# Fitting a nanobody to an HxlR-type helix-turn-helix protein

This site mixed nonpolar side chains with acidic, basic and amide groups, spread over helices, loops and a short strand. A binder had to cover the greasy surface without stranding the polar groups beside it. The target was an HTH hxlR-type domain-containing protein from Nitrososphaerota, possibly represented by just one domain.

Target: MDDGDFVIFLRMLSKKGFLETLFHINDKKDVHYNELQKYLMKKKIVSSQASVTIILNGLTNLGLLDRFIIDGKPPRTSYSISKAGKSVLTQLSNLKKTL

Starting nanobody: QVQLQESGGGLVQAGGSLRLSCAASERKSFIAAMGWFRQAPGREREFLAQIGWFLGNTYYAESVKDRTTISRDNAKNTVYLEMNNLNADDTGIYFCAAQLLFGNFGSEEYDYWGQGTQVTVSS

Co-folded model of the target and the binder:
Amino acid sequence: MDDGDFVIFLRMLSKKGFLETLFHINDKKDVHYNELQKYLMKKKIVSSQASVTIILNGLTNLGLLDRFIIDGKPPRTSYSISKAGKSVLTQLSNLKKTL
Amino acid sequence: QVQLQESGGGLVQAGGSLRLSCAASERKSFIAAMGWFRQAPGREREFLAQIGWFLGNTYYAESVKDRTTISRDNAKNTVYLEMNNLNADDTGIYFCAAQLLFGNFGSEEYDYWGQGTQVTVSS
């Protein structure tokens, strides 16, 4: 990843609620959209449902999350940390401990 | 605005290999992923492969994963598709597509598409 793309990646990841959401999904493994919405609003990490969608889509577009459709009535969207996302999270956790 | 230009199409012998390139002409928009699709005459457009721009994570259609490789060169704003062991069913128009970082969510649609490049497999 070149320096310009790295700066864009870090800028996106630093947006309000992004890291908190990413760490929460990692702790819970597979998390449905509605569960994420309830958690993020209860913790006051976000103030609206639109912000939940922006965060999840942003994290997915960075390659940090995998999105799945779970069969059901109605179908549900689930999120988990991608393989690359686990590597990034490990390094972010190590950096946080050093600082 | 992202403009996508495919190249590397043409006539290929059965059992041969295909190497396509797709260059993004300008980066005023943030690309999150690039993908390859194809369309045979009278058939729906078929997903082949996708690569993430930031982390390089790859996804392949099950029907082609054993003989297909997607790769990227971010310095050149270019994505590549290699496909081996071609047969007549691989004939079609191959399209490059890009997803934006801030694109429309809730769908798996790509924001920008190239014009396509014809690939014809002969025996």

All structures and outcomes here were computed, not measured, and real binding may differ. Residues are numbered sequentially along each chain, not by an antibody scheme. Every swap was in the binder, and each trial was compared with the reference, the best design up to then.

## The N-terminal helix and Asn61

Trial 1 changed Phe54 to Arg and Gly106 to Glu, and ranked far worse than the starting design. In CDR2, Phe54 had rested against the target's Met1, Asp5, Ile8, Phe9 and Leu62, while Gly106 in CDR3 had grazed target Asn57. The variant could not be placed reliably. A charge on that largely nonpolar patch was a plausible cause, though Glu106 may have contributed.

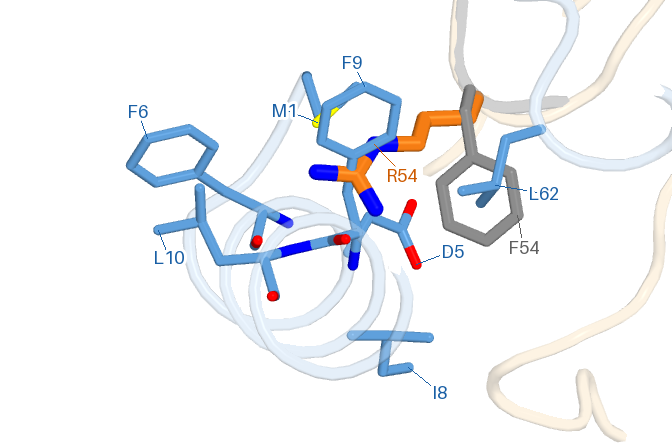
Phe54 to Arg, overlaid on the earlier pose near target Asp5, Ile8, Phe9 and Leu62, with the old side chain gray, the new one orange and target residues blue. These views use one predicted model apiece and draw its polar contacts as dashes; the text goes by what most predictions agree on, which may be fewer bonds.

Trial 2 swapped Gln99 to Arg, Leu101 to Ile and Glu108 to Arg, all in CDR3, and was expected to enhance affinity. Arg99 came within reach of target Asn61. Ile101 stayed against target Met12 but gave up leucine's packing and backbone hydrogen bond with Asn61. Arg108 lay against target Arg67 despite their like charges, and binder Phe105 left target Asn57. These contacts did not readily explain the gain, but the design became the reference.

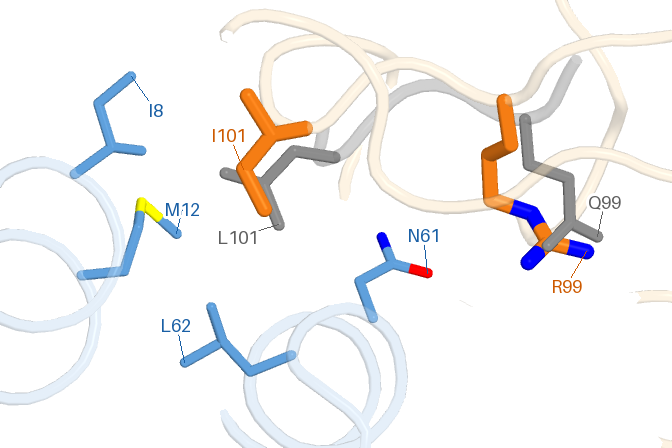
Leu101 to Ile and Gln99 to Arg beside target Ile8, Met12, Asn61 and Leu62.

With Ser29 to Tyr, Phe54 to Gln and Arg99 to Thr, trial 3 ranked much worse. No dependable complex emerged. Ser29 in CDR1 had only skimmed target Asp5 and Ile8, and Arg99 had skimmed Asn61, so the most visible sacrifice was again the Phe54 ring. A neutral amide probably covered its patch poorly too.

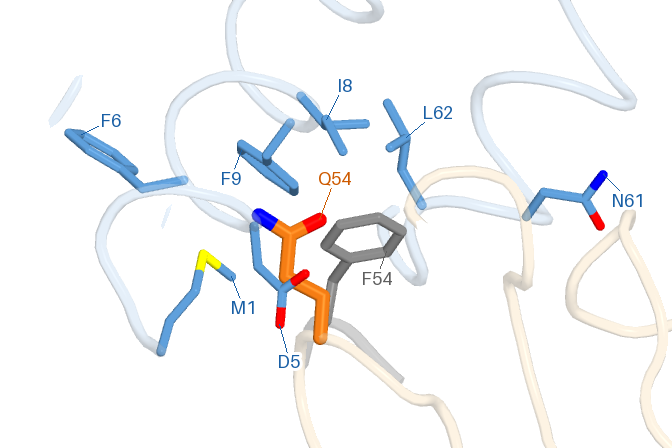
Phe54 to Gln, overlaid on the earlier pose among target Met1, Asp5, Ile8, Phe9 and Leu62.

## The Asn57 helix and the neighboring strand

Trial 4 combined Ser29 to Gln, Ile101 to Ser and Phe105 to Trp, and was expected to reduce affinity sharply. The binder shifted. Gln29 met target Ile8, but Ser101 no longer reached Met12, and Trp105 lost the hold phenylalanine had had on Ile54. Binder Asn57 also lost its hydrogen bond to the target's Gly63 backbone, and Arg108 left Arg67. Serine may have been too small and polar, or tryptophan too bulky.

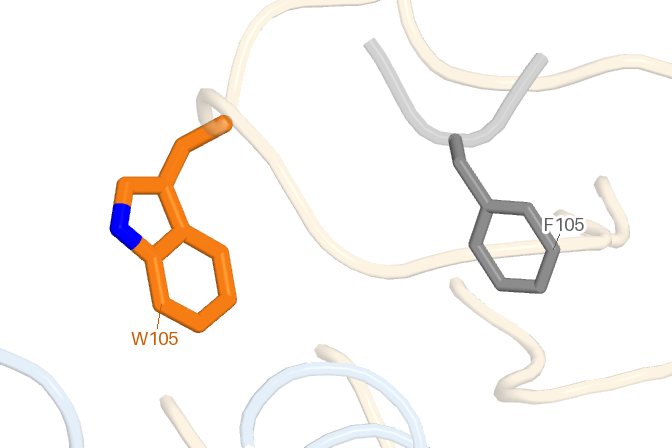
Phe105 to Trp, with the old binder overlaid on the new pose and no target residue near enough to draw.

In trial 5, Tyr59 to Leu, Arg99 to His and Ser107 to Gly together ranked worse. Tyr59 in CDR2 had hydrogen-bonded to target Asp66, which leucine, lacking a hydroxyl, could not do. His99 fell away from the target, and Gly107 brushed Arg67 where serine had brushed target Asn57. The bond to Gly63 also went, suggesting a looser grip along this edge.

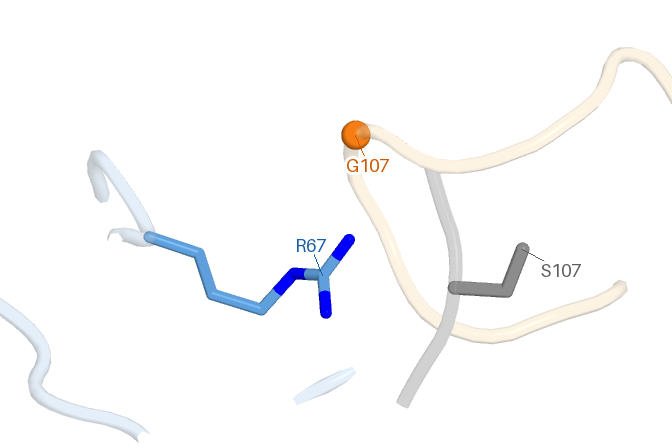
Ser107 to Gly near target Arg67, with the old binder overlaid on the new pose.

Trial 6 changed Leu55 to Gly and binder Asn57 to Tyr, for a large predicted loss of affinity. Leu55 had nestled among the target's Phe9, Gly63, Leu64, Ala84 and Val88, next to the asparagine's bond with Gly63. The variant found no convincing placement. Glycine would leave that nonpolar surface uncovered, and tyrosine would struggle to copy a short amide's geometry.

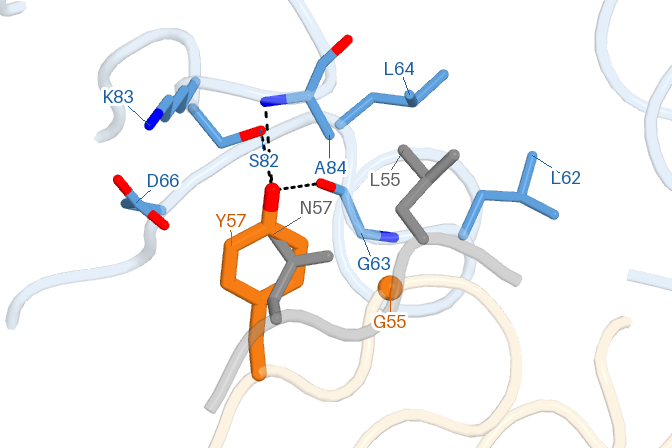
Leu55 to Gly and Asn57 to Tyr near target Gly63, Leu64, Asp66 and Ala84.

Ala32 to Gly, Phe105 to Val and Glu109 to Tyr made up trial 7, which ranked better. Val105 settled against target Asn57, Thr60 and Arg67, whereas phenylalanine had leaned on Ile54. Gly32 eased off target Asn61, and the backbones of binder Leu100 and Gly103 gained hydrogen bonds to it. Binder Phe102 reached Gly58, Arg108 moved away from Arg67, and position 109 remained outside the interface. The smaller side chains may have let CDR3 seat more closely. This design became the reference.

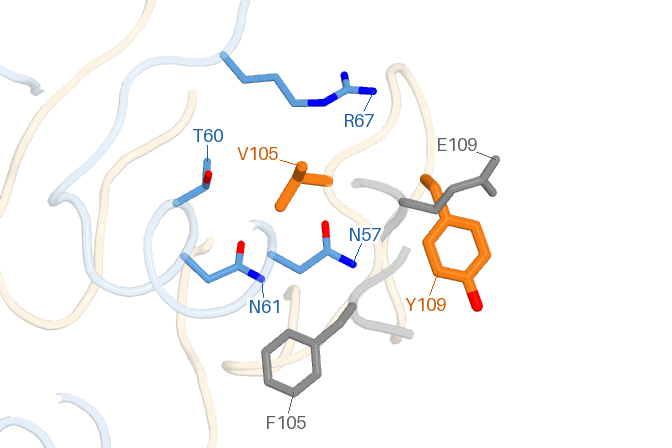
Phe105 to Val and Glu109 to Tyr, with the old binder overlaid on the new pose and target Asn57, Thr60, Asn61 and Arg67 drawn.

## The rim and the surface around Met12

Trial 8 swapped Ser29 to Ile, Tyr59 to Gln and Ser107 to Trp, and ranked far below the reference. None of the new side chains engaged the target consistently, so even polar glutamine did not preserve the Asp66 bond. The binder moved, breaking Trp53's hydrogen bond to target Asp5 and pulling Leu55 off Phe9 and Leu64. Binder Ile101 now met target Asn57 and Arg67, while Arg99 came near Arg67's like charge.

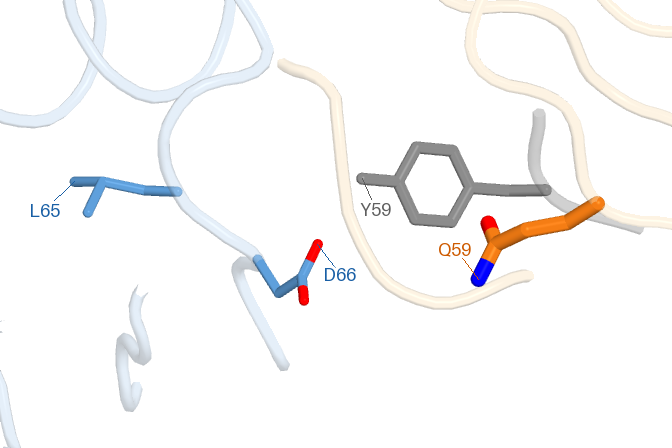
Tyr59 to Gln beside target Leu65 and Asp66.

Trial 9 paired Ser29 to Ile with Gly106 to Gln, and affinity was expected to fall steeply. Ser29 had only grazed target Ile8, and Gly106 Arg67, yet no trustworthy pose remained. Such light contacts did not explain the loss. CDR3 may have needed glycine's backbone freedom, consistent with trial 1, or CDR1 may have needed its small serine.

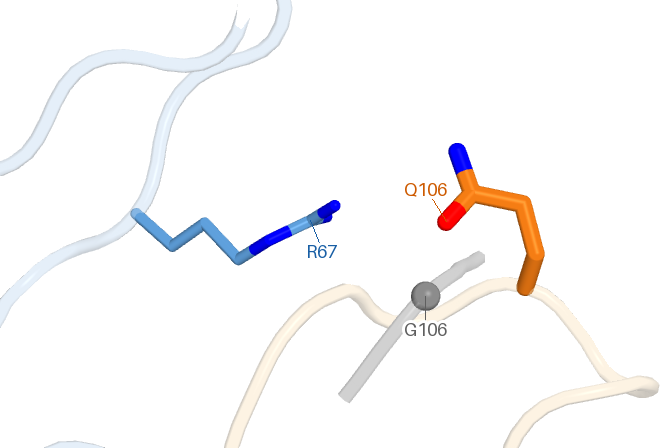
Gly106 to Gln, overlaid on the earlier pose near target Arg67.

Trial 10, Ile101 to Gln and Gly103 to Asn, was expected to reduce affinity. Gln101 kept the Met12 contact and the backbone bond to Asn61 that isoleucine had by then acquired. It added packing with target Asn61 and Leu62 and a hydrogen bond to the Gly58 backbone. Asn103, however, lost glycine's backbone bond to Asn61, and Val105 left Arg67. A disturbed loop, or the cost of burying an amide, may have outweighed the additions.

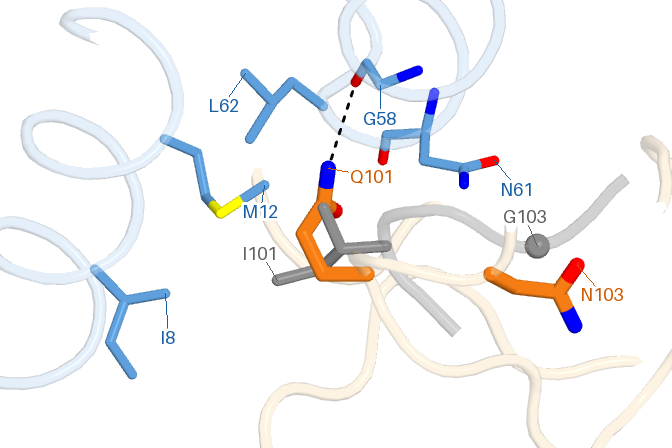
Ile101 to Gln and Gly103 to Asn around target Met12, Gly58, Asn61 and Leu62.

A worse ranking followed Tyr59 to Ile, Ile101 to Val and Phe102 to Ile in trial 11. The Asp66 bond disappeared again. Phe102 had spanned target Met12, Lys15, Phe18, Ile54 and Gly58, whereas the shorter, branched isoleucine reached only Ile54. Val101 stayed well engaged, and binder Phe30 and Asn74 picked up Met12 and Asp5, respectively. These gains apparently did not compensate, with Gly103 also losing Asn61 and Val105 losing Thr60 and Arg67.

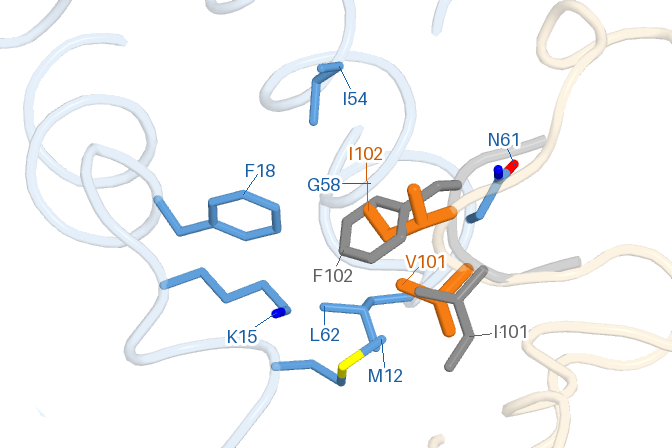
Phe102 to Ile and Ile101 to Val among target Met12, Lys15, Phe18, Ile54 and Leu62.

Trial 12 changed Phe30 to Ser and Phe102 to Met, and was expected to enhance affinity. Met102 let go of target Lys15 and Gly58 but retained the nonpolar Met12, Phe18 and Ile54, so reach seemed to matter more here than an aromatic ring. Phe30 had touched target Ile8 in the starting design but had since disengaged, and serine stayed clear too. The contacts did not show which swap helped. Both were carried into the new reference.

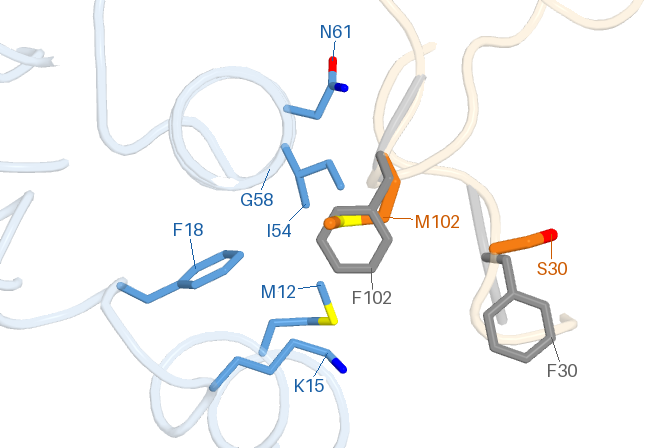
Phe102 to Met and Phe30 to Ser, with target Met12, Lys15, Phe18 and Ile54 drawn.

## The Phe9 patch and its polar surroundings

Trial 13 made the conservative swaps Phe54 to Met and Leu55 to Ile, and ranked worse. Met54 retained only target Asp5 and Ile8, and Ile55 only Gly63 and Ala84, so both left Phe9. The hydrogen bonds from binder Trp53 to Asp5 and binder Asn57 to Gly63 went as well. This patch appeared to require shape as well as nonpolar character.

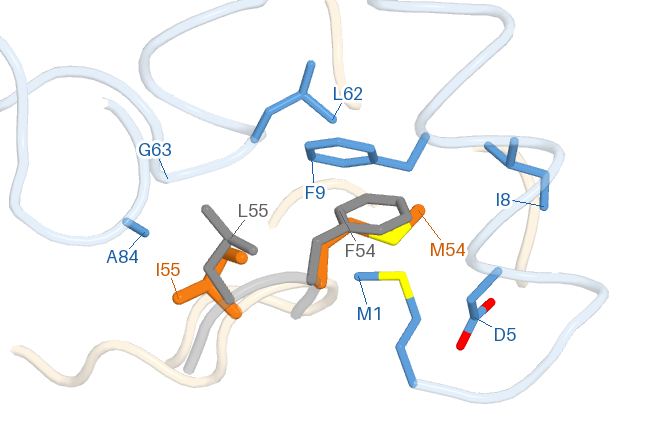
Leu55 to Ile and Phe54 to Met near target Asp5, Ile8, Phe9, Gly63 and Ala84.

For trial 14, Ser29 to Asn, Arg99 to Leu and Val105 to Ile, the prediction was a large drop in affinity. Arg99 by now hydrogen-bonded to target Asn61, and leucine could only rest against it. Ile105 merely skimmed target Thr53 and Asn57, giving up Thr60 and Arg67, perhaps because it was too large for valine's niche. Asn29 reached target Ile8, but binder Asn57 left Gly63 and Met102 left Ile54.

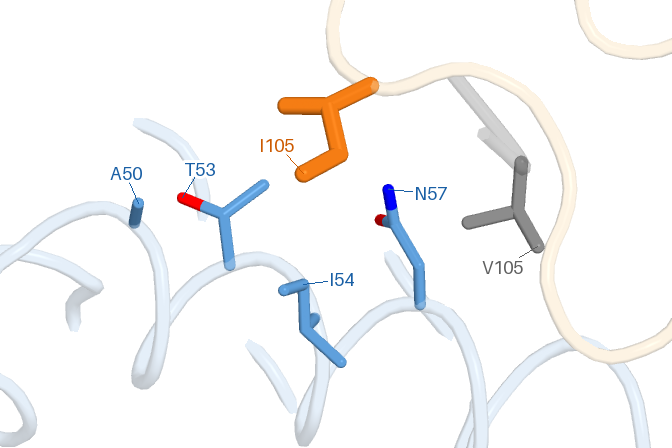
Val105 to Ile near target Thr53, Ile54 and Asn57, with the old binder overlaid on the new pose.

Trial 15 swapped Arg27 to Thr and Arg99 to Asp, and ranked far worse. Arg27 in CDR1 had formed salt bridges with target Asp2 and Asp5, and Arg99 had bonded to Asn61. The variant had no reliable binding mode, and neither short replacement seemed able to reproduce arginine's reach or positive charge.

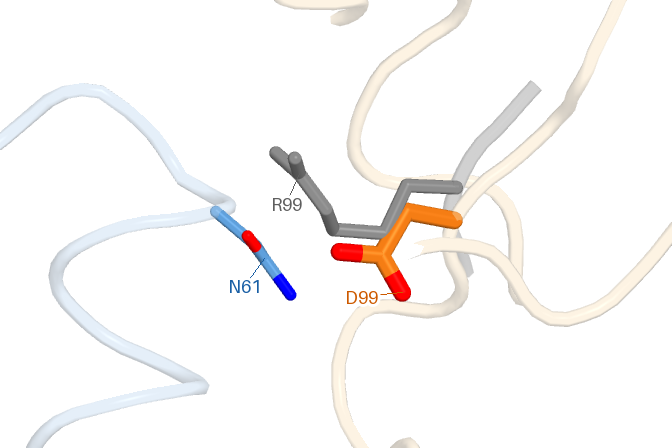
Arg99 to Asp beside target Asn61.

Trial 16 brought Arg27 to Asn, Gly32 to Asn and Tyr59 to Asp, and was expected to weaken binding greatly. No credible pose was obtained. The swaps removed the charge behind the salt bridges, added bulk beside target Asn61, and put an acid where tyrosine had bonded to acidic Asp66. Any of these could have contributed.

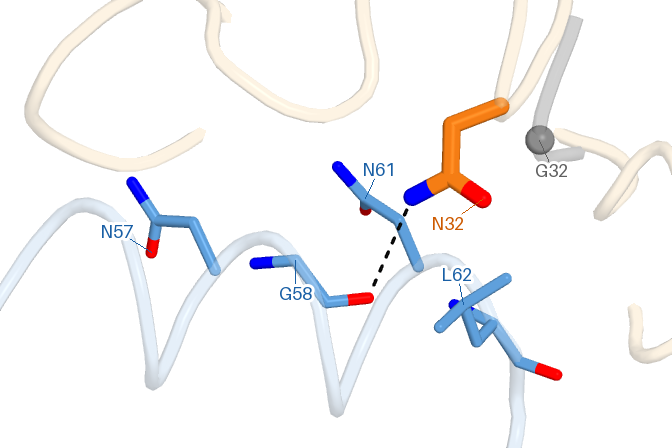
Gly32 to Asn near target Asn57, Gly58, Asn61 and Leu62.

## What the target favored

The best design was that of trial 12, which also carried the swaps of trials 2 and 7. It ranked far better than the start, with moderate confidence in its predicted interface.

Final nanobody: QVQLQESGGGLVQAGGSLRLSCAASERKSSIGAMGWFRQAPGREREFLAQIGWFLGNTYYAESVKDRTTISRDNAKNTVYLEMNNLNADDTGIYFCAARLIMGNVGSRYYDYWGQGTQVTVSS

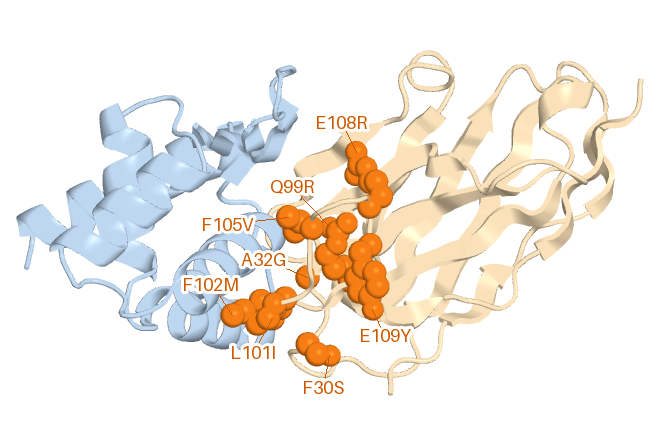
The final complex, with the target pale blue, the binder pale orange and side chains that differ from the start as orange spheres.

Because no swap was tried alone, individual preferences remained inferences. The predictions favored an aromatic Phe54 and an aliphatic Leu55 over the target's Phe9 patch. Around them, they favored a positive Arg27 facing Asp2 and Asp5, and hydrogen bonds from binder Trp53, Asn57 and Tyr59 to target Asp5, Gly63 and Asp66, respectively.

In CDR3, they favored surrounding target Asn61 with hydrogen bonds from the Arg99 side chain and the backbones of Leu100, Ile101 and Gly103. Nonpolar Ile101 and long, flexible Met102 covered the surface around Met12, and compact Val105 fitted beside Thr60 and Arg67.

The predictions argued against polar or reshaped side chains at binder positions 54 and 55, and against giving up Arg27, Tyr59 or Arg99. They also favored keeping binder positions 29, 32, 103, 105 and 106 small, even where the side chain made little contact of its own.